# Mutating a minibinder against a 7-cyano-7-deazaguanine reductase

The target was the NADPH-dependent 7-cyano-7-deazaguanine reductase of *Bdellovibrio bacteriovorus*.

Target sequence: MKKKNGRDSKELADFALGESQTNYPETYAPEVLEAFDNKNPGKIAWTTFVCTEFTSLCPKTRQPDFAKIFINYIADKKMVESKSLKLYLFSFRNHGDFHEDCVQTICDDLVKLMKPKYIEVIGEFTPRGGIAIYPYANYAAKDKFFQELYKKRMSEYAPGKYSMELSKLY

Starting binder: MTAQEIIELADRYKRELLRKARENPGIGPDWAEQLAERFRFIISAGRYGTEELEFLRANVLHYGKLVEKL

The two are predicted to dock like this:
Amino acid sequence: MKKKNGRDSKELADFALGESQTNYPETYAPEVLEAFDNKNPGKIAWTTFVCTEFTSLCPKTRQPDFAKIFINYIADKKMVESKSLKLYLFSFRNHGDFHEDCVQTICDDLVKLMKPKYIEVIGEFTPRGGIAIYPYANYAAKDKFFQELYKKRMSEYAPGKYSMELSKLY
Amino acid sequence: MTAQEIIELADRYKRELLRKARENPGIGPDWAEQLAERFRFIISAGRYGTEELEFLRANVLHYGKLVEKL
Repeated sequence: MKKKNGRDSKELADFALGESQTNYPETYAPEVLEAFDNKNPGKIAWTTFVCTEFTSLCPKTRQPDFAKIFINYIADKKMVESKSLKLYLFSFRNHGDFHEDCVQTICDDLVKLMKPKYIEVIGEFTPRGGIAIYPYANYAAKDKFFQELYKKRMSEYAPGKYSMELSKLY
Repeated sequence: MTAQEIIELADRYKRELLRKARENPGIGPDWAEQLAERFRFIISAGRYGTEELEFLRANVLHYGKLVEKL
């Protein structure tokens, strides 16, 4: 977070524009992602985020695509701050990219931010023209255990396997 | 915007969306229903206070622009 401006410029912008400091980014904005320290880096623990309202643009038609995004990860030293993740995922709404590239971009950006022991990102895009597209991207740290986990998740993957029950909760 | 103002705007856009979808066969019915569900979420979340108002405001304004362009 920049501190050069201090509160004075931020406060003036808020008074002039109302809620400007809380505006959600309308263009791809990986820089809004924030991490915090994992208090238990030696533990193996799953964390799952379910984004039920993901939207991006089809690169060819410029029409919106709607999706649910599932992120399952095992943190190393850093964890993603949840409000920043919300802002980041919102920033895709005017981002024109193929479904597969959106999911891969999310995975890569979170790996860059956190360097997790393991992460997978799954998109469930609503059908268009009778076709639904479910991209899957993952990453594992080089540690032998997590490389074996990576192979197991890849070999056992089927659409909905790592996402279905959580999406029904929301 | 207040929660009540967000709810009312979401409801108005949802009704406009469904009206436009009935009047224009070029609007895909599955797409329109998915967008309508986004407004229903905003209304529910605003009513029960389950989401931050800034998030709901950003959503209703964004989805509203999609309806206006139909």

All structures and outcomes here are computed predictions, untested by experiment.

## Trial 1: H62Y and Y63D

On the binder's third helix, H62 rested against target R93 and Y63 hydrogen-bonded to it. Given H62Y and Y63D, the variant was expected to bind less well than the template, meaning the best design so far (here, the starting binder). It had no reliable docked position, perhaps because two partners of R93 changed at once.

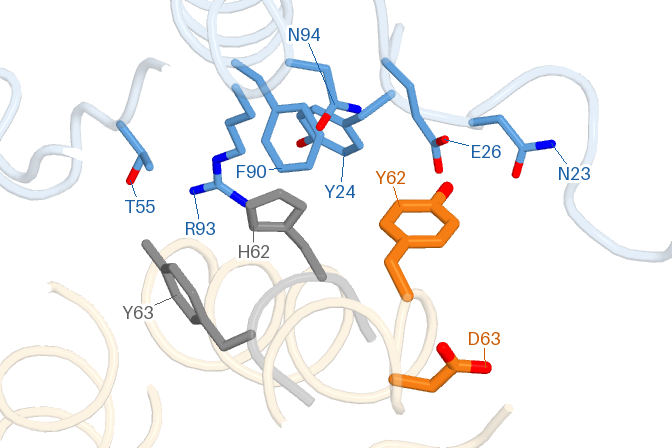
H62Y and Y63D laid onto the template's pose near target R93, with old side chains gray, new ones orange and target residues blue. Dashes in these pictures mark polar contacts in a single prediction; the text follows the consensus of the predictions, so the two can differ.

## Trial 2: Q34G

Q34, on the binder's second helix, touched target T126. Q34G left predicted binding about as it was, and the template was kept. Glycine only grazed target F66 and T126, but the binder shifted, and its R38 and E52 gained hydrogen bonds that may have made up the difference.

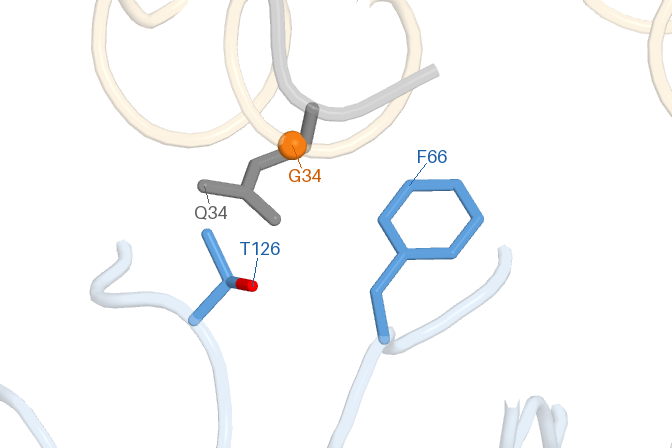
Q34G beside target F66 and T126.

## Trial 3: H62L

This mutation replaced only the histidine lying against target R93. Introduced into the template, H62L produced a loss in predicted binding, with no dependable placement. Leucine lacks histidine's flat, polar ring, which may be a better neighbor for a charged arginine.

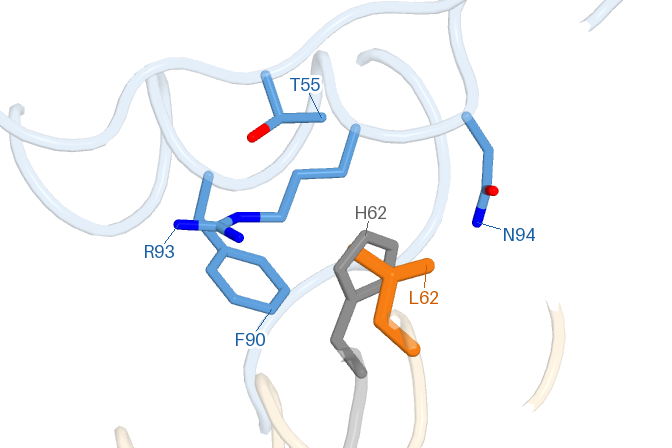
H62L near target F90, R93 and N94.

## Trial 4: F55W and A58W

On the third helix, binder F55 contacted target Y24 and K86, while binder A58 met target Y24 and F90. Once F55W and A58W were made, the binder was predicted to grip more loosely than the template. Its position was uncertain; two tryptophans may have been too bulky for this patch.

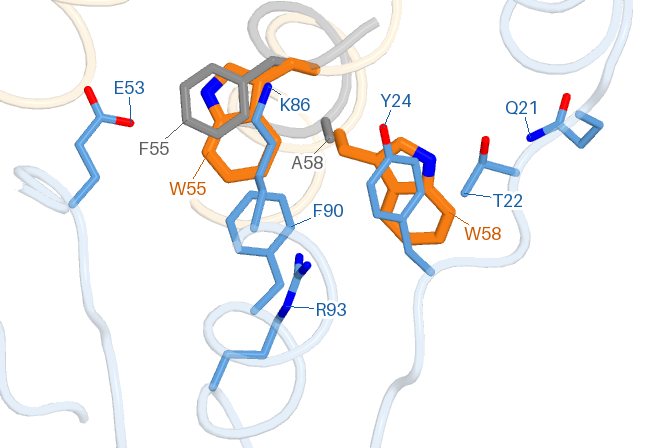
F55W and A58W among target Y24, K86 and F90.

## Trial 5: E54R and R57P

On the same helix, binder E54 hydrogen-bonded to target T22, and binder R57 just brushed target E19. With E54R and R57P, computed affinity declined relative to the template. No convincing complex emerged. The charge reversal could have been responsible, as could proline, which lacks the backbone NH that helps hold a helix together.

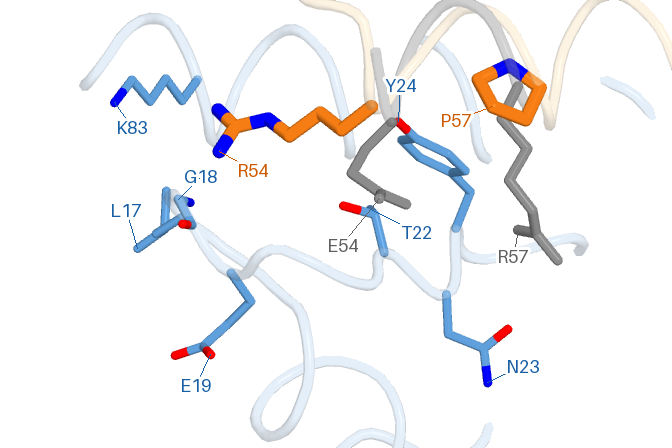
E54R and R57P near target E19 and T22.

## Trial 6: R38Q and Y63F

From the second helix, binder R38 lay against target E53 and F66, while binder Y63 hydrogen-bonded to target R93. R38Q with Y63F was expected to leave the complex about as strong, so the template stayed.

Q38 retained the contact with target F66, and F63 settled against target T55 and F66. Binder W31 and L35 lost touch with F66, and W31 lost its hydrogen bond to the backbone of target P64. Gains and losses apparently balanced.

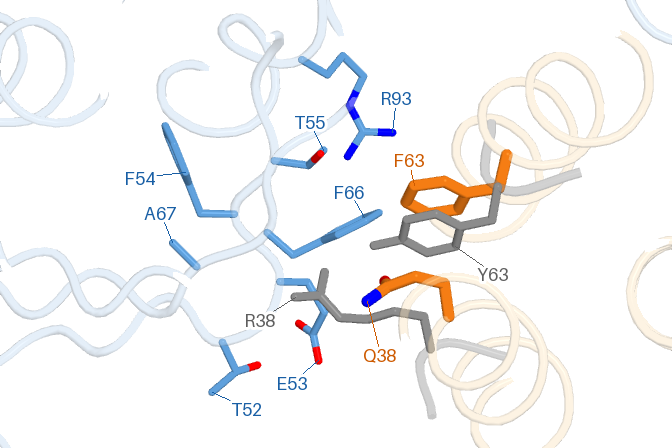
R38Q and Y63F with target E53, T55, F66 and R93.

## Trial 7: E52V and K65R

Binder E52, in the loop before the third helix, formed a salt bridge with target K83; K65, on that helix, hardly reached target E26. Given E52V and K65R, predicted binding fell short of the template's, and the docking was unreliable. Losing the charge pair was a plausible cause, though neither mutation was tried alone.

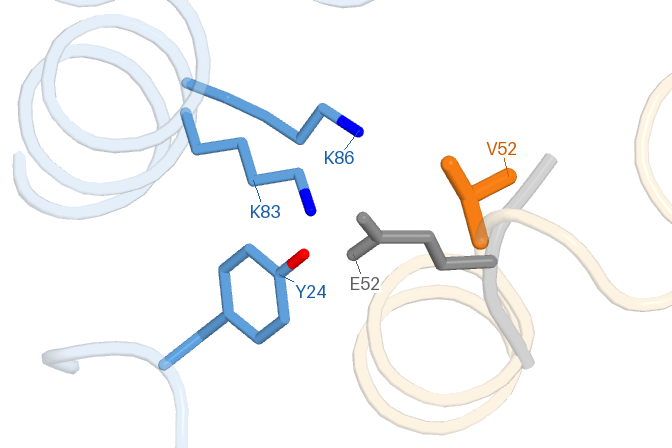
E52V laid onto the template's pose near target Y24, K83 and K86.

## Trial 8: R38L and E54D

Binder R38 contacted target E53 and F66, and binder E54 hydrogen-bonded to target T22. R38L and E54D weakened modelled binding, leaving no trustworthy arrangement. Leucine gave up a positive charge beside an acidic residue, and the shorter aspartate may not have reached T22.

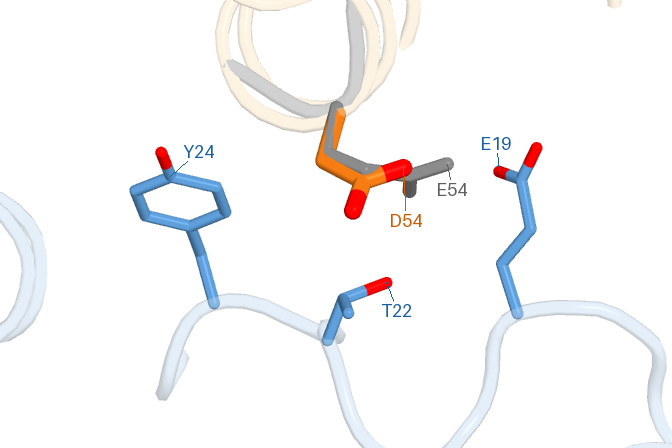
E54D laid onto the template's pose beside target E19, T22 and Y24.

## Trial 9: M1Q

The binder's first residue only skimmed target E19. Introduced into the template, M1Q produced no net change in predicted binding and was not kept. The glutamine found no lasting partner, suggesting that this terminus contributed little.

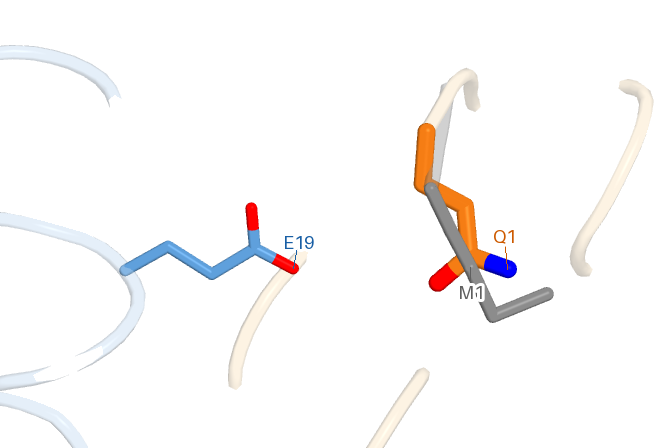
M1Q near target E19.

## Trial 10: E51V

Binder loop residue E51 formed a salt bridge with target K86. Once E51V was made, the binder was expected to hold about as tightly as the template, which was retained.

Valine made no persistent contact. Other contacts shuffled: binder F55 gained target F90, for example, while binder N59 lost its hydrogen bond to target R93. The salt bridge seemed dispensable, as charge pairs exposed to water often are.

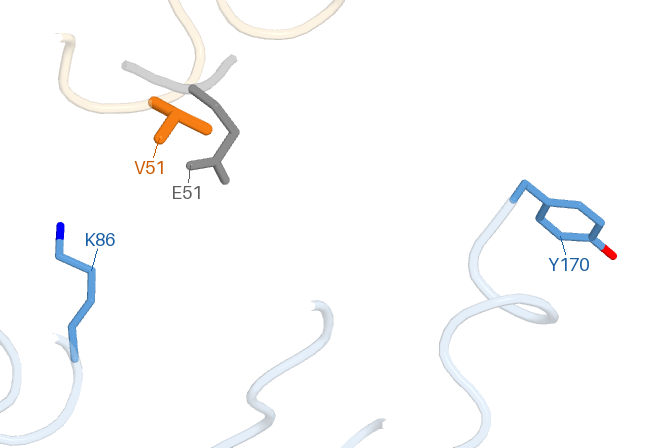
E51V near target K86 and Y170.

## Trial 11: R38L and E51S

These mutations replaced the arginine beside target E53 and F66 and the glutamate paired with target K86. In silico, affinity declined relative to the template, and the binder could not be placed with confidence. Since position 51 had tolerated losing its charge, suspicion fell on R38L, although serine might behave differently from valine.

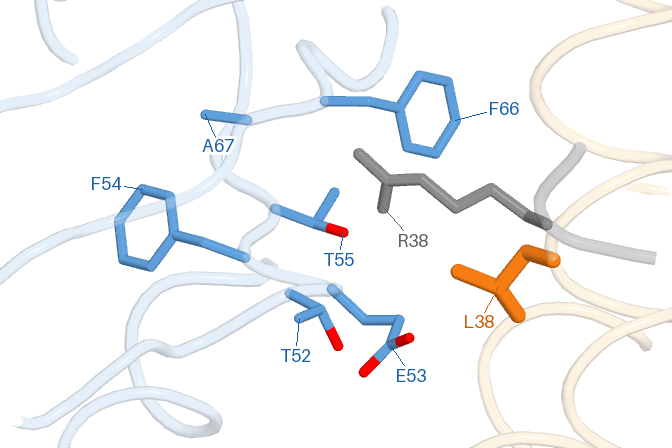
R38L beside target E53, F54 and F66.

## Trial 12: F41Q and L66P

Binder F41, on the second helix, touched target E53, and binder L66, late in the third, touched target P64. F41Q with L66P was expected to weaken the complex. No clear binding mode remained. Proline may have disrupted the helix, and losing the aromatic ring may also have hurt.

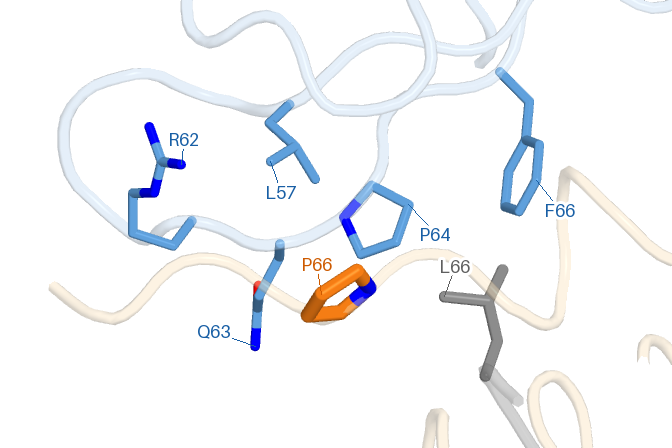
L66P laid onto the template's pose near target L57, P64 and F66.

## Trial 13: F55Y and A58L

Binder F55 sat against target Y24 and K86, and the small A58 against target Y24 and F90. Given F55Y and A58L, the variant was expected to far surpass the template in binding, and it became the new template.

Y55 kept both contacts, added target F90 and hydrogen-bonded to target E53. L58 met the same two rings as alanine had, probably filling the space more fully. Elsewhere, binder R38 gained a hydrogen bond to the backbone of target F54. Modest growth seemed to suit a patch where paired tryptophans had fared poorly, though neither mutation could claim the credit alone.

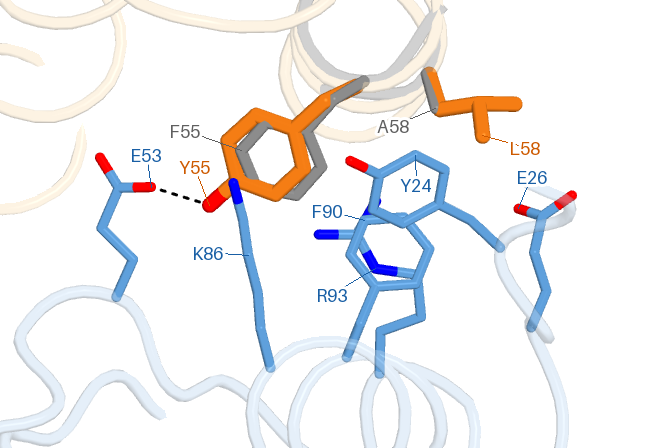
F55Y and A58L among target Y24, E53, K86 and F90, with the old binder laid onto the new pose.

## Trial 14: L56V

L56, on the binder's third helix, had no regular contact with the target. L56V greatly weakened predicted binding, and no reliable complex was found. Interface contacts did not explain this. Valine is shorter and less comfortable in helices, so it may have unsettled the fold supporting binder Y55 and L58.

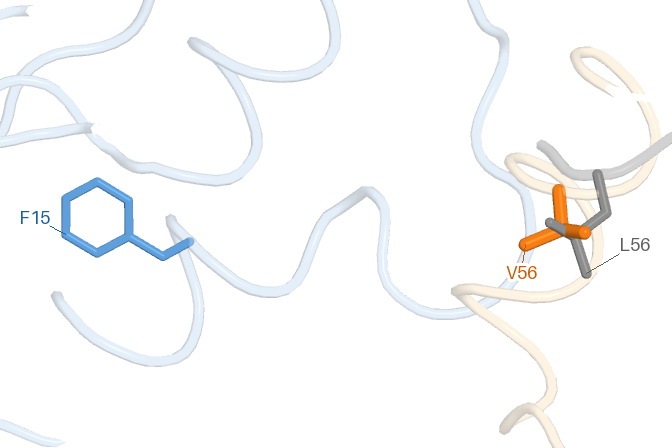
L56V with target F15.

## Trial 15: L66H

Near the binder's C-terminus, L66 leaned on target P64. Introduced into the template, L66H produced a large gain in predicted binding and was carried forward. Histidine touched the same proline, so the contacts offered no clear explanation. Its ring or its polarity may have suited the site better.

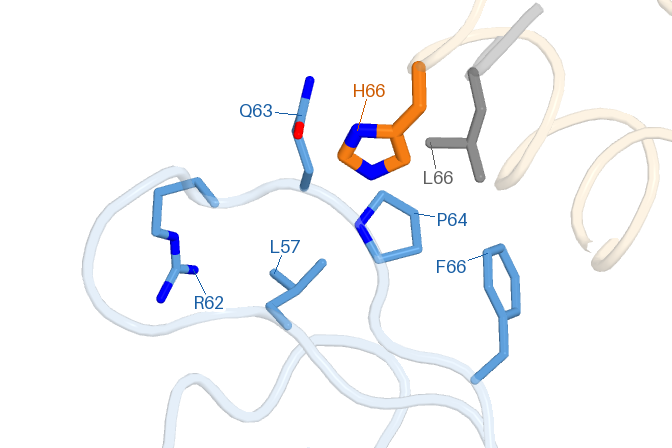
L66H near target R62, Q63 and P64.

## Trial 16: G28D and Q34A

Binder G28, in the loop before the second helix, had no stable target partner, while Q34 now touched target F66 and T126. Once G28D and Q34A were made, the binder was predicted to grip more tightly, and both joined the template.

D28 lay against target R128 and hydrogen-bonded to the backbone of target G129, while A34 preserved both of glutamine's contacts. A new acidic foothold beside an arginine could explain the gain, but alanine's preference for helices might also have helped.

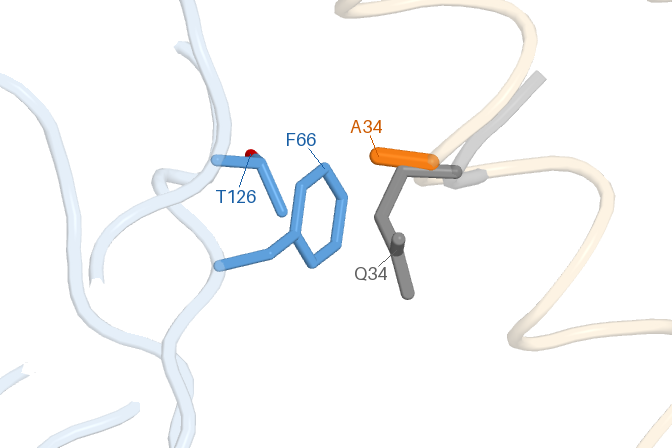
Q34A beside target F66 and T126.

## Trial 17: D28L and A34G

These mutations replaced the aspartate at target R128 and G129 and the alanine at target F66 and T126. Computed affinity dropped below the template's. L28 made no sustained contact, G34 scarcely reached F66, and binder W31 lost its hydrogen bond to the backbone of target P64. Both the lost foothold and glycine's flexibility may have loosened this end of the interface.

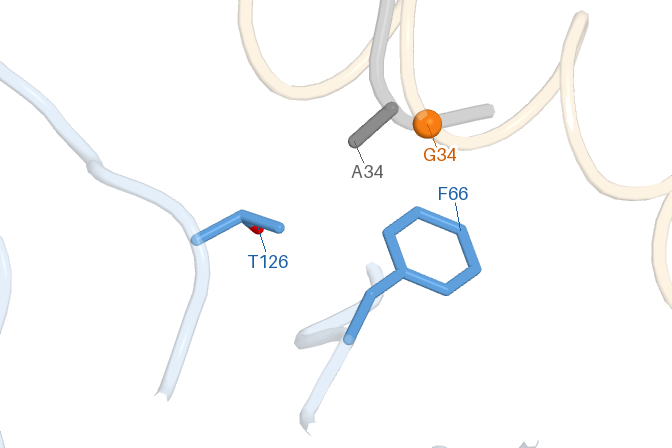
A34G beside target F66 and T126.

## Trial 18: R38W and F41S

Binder R38 now hydrogen-bonded to the backbone of target E53 and F54 and touched target F66, while binder F41 rested on E53. R38W with F41S was expected to weaken the complex.

W38 made only a hydrogen bond to E53, S41 had no consistent contact, and the salt bridge from binder E51 to target K86 disappeared. A rigid indole probably could not match arginine's reach and multiple hydrogen-bond donors, although losing F41 may have mattered too.

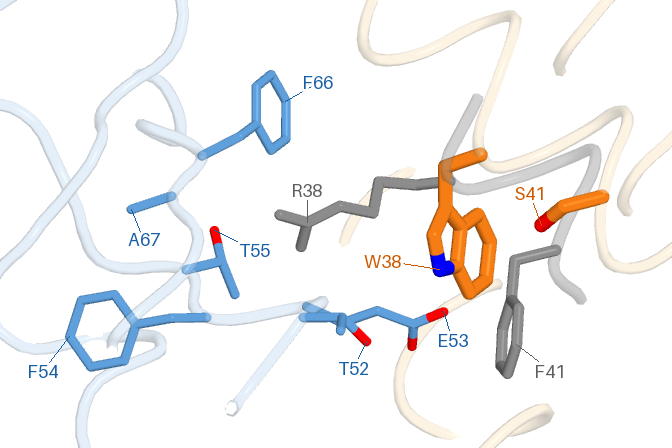
R38W and F41S near target E53, F54 and F66.

## Trial 19: W31L and H66Q

Early in the second helix, binder W31 contacted target Q63, F66 and R128 and hydrogen-bonded to the backbone of target P64, a residue that binder H66 also touched. Given W31L and H66Q, the variant was expected to roughly equal the template in binding, and was not adopted.

L31 touched target Q63 and P64, and Q66 stayed against P64. Binder D28 gained a salt bridge with target R128, and binder D30 a hydrogen bond to the backbone of target G130, possibly offsetting the missing rings.

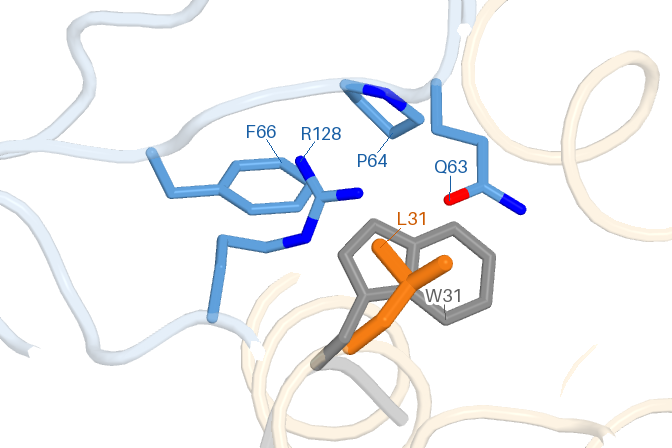
W31L among target Q63, P64, F66 and R128.

## The best design: G28D, Q34A, F55Y, A58L and L66H

The design from trial 16 ranked best, with a confidently modelled interface and far better predicted binding than the start.

Final binder: MTAQEIIELADRYKRELLRKARENPGIDPDWAEALAERFRFIISAGRYGTEELEYLRLNVLHYGKHVEKL

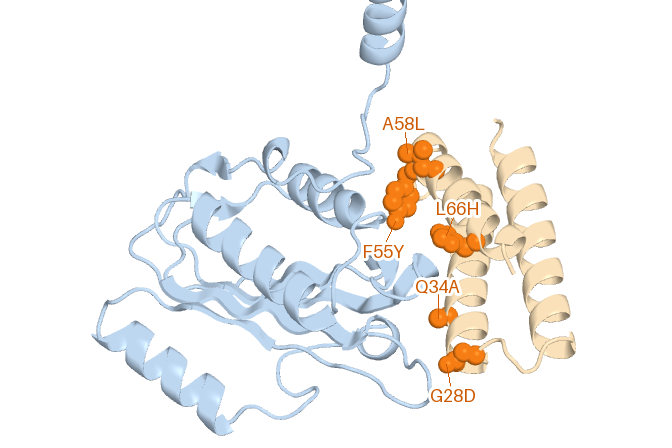
The whole final complex, with the target pale blue, the binder pale orange and side chains that differ from the start as orange spheres.

## What this target wants from a binder

The predictions favored a third helix that fitted snugly against target Y24 and F90, with leucine at binder position 58 and a tyrosine at 55 that also hydrogen-bonded to target E53. Further along, they preferred histidine to leucine both at 62, beside target R93, and at 66, beside target P64. Glutamine at 66 was tolerated alongside W31L.

On the second helix and its preceding loop, the favored design used arginine at 38 to reach the target's backbone, phenylalanine at 41 against target E53, a hydrophobic residue at 31, and alanine at 34 together with aspartate at 28 near target R128. Binder positions 1 and 51 were forgiving, as was the pair R38Q and Y63F.

The predictions argued most strongly against valine in place of binder L56, despite that leucine's lack of steady target contact. With less certainty, because the mutations came in pairs, they also disfavored prolines in the third helix, tryptophans at both 55 and 58, leucine or tryptophan at 38, and replacing the binder's D28, E52 or E54.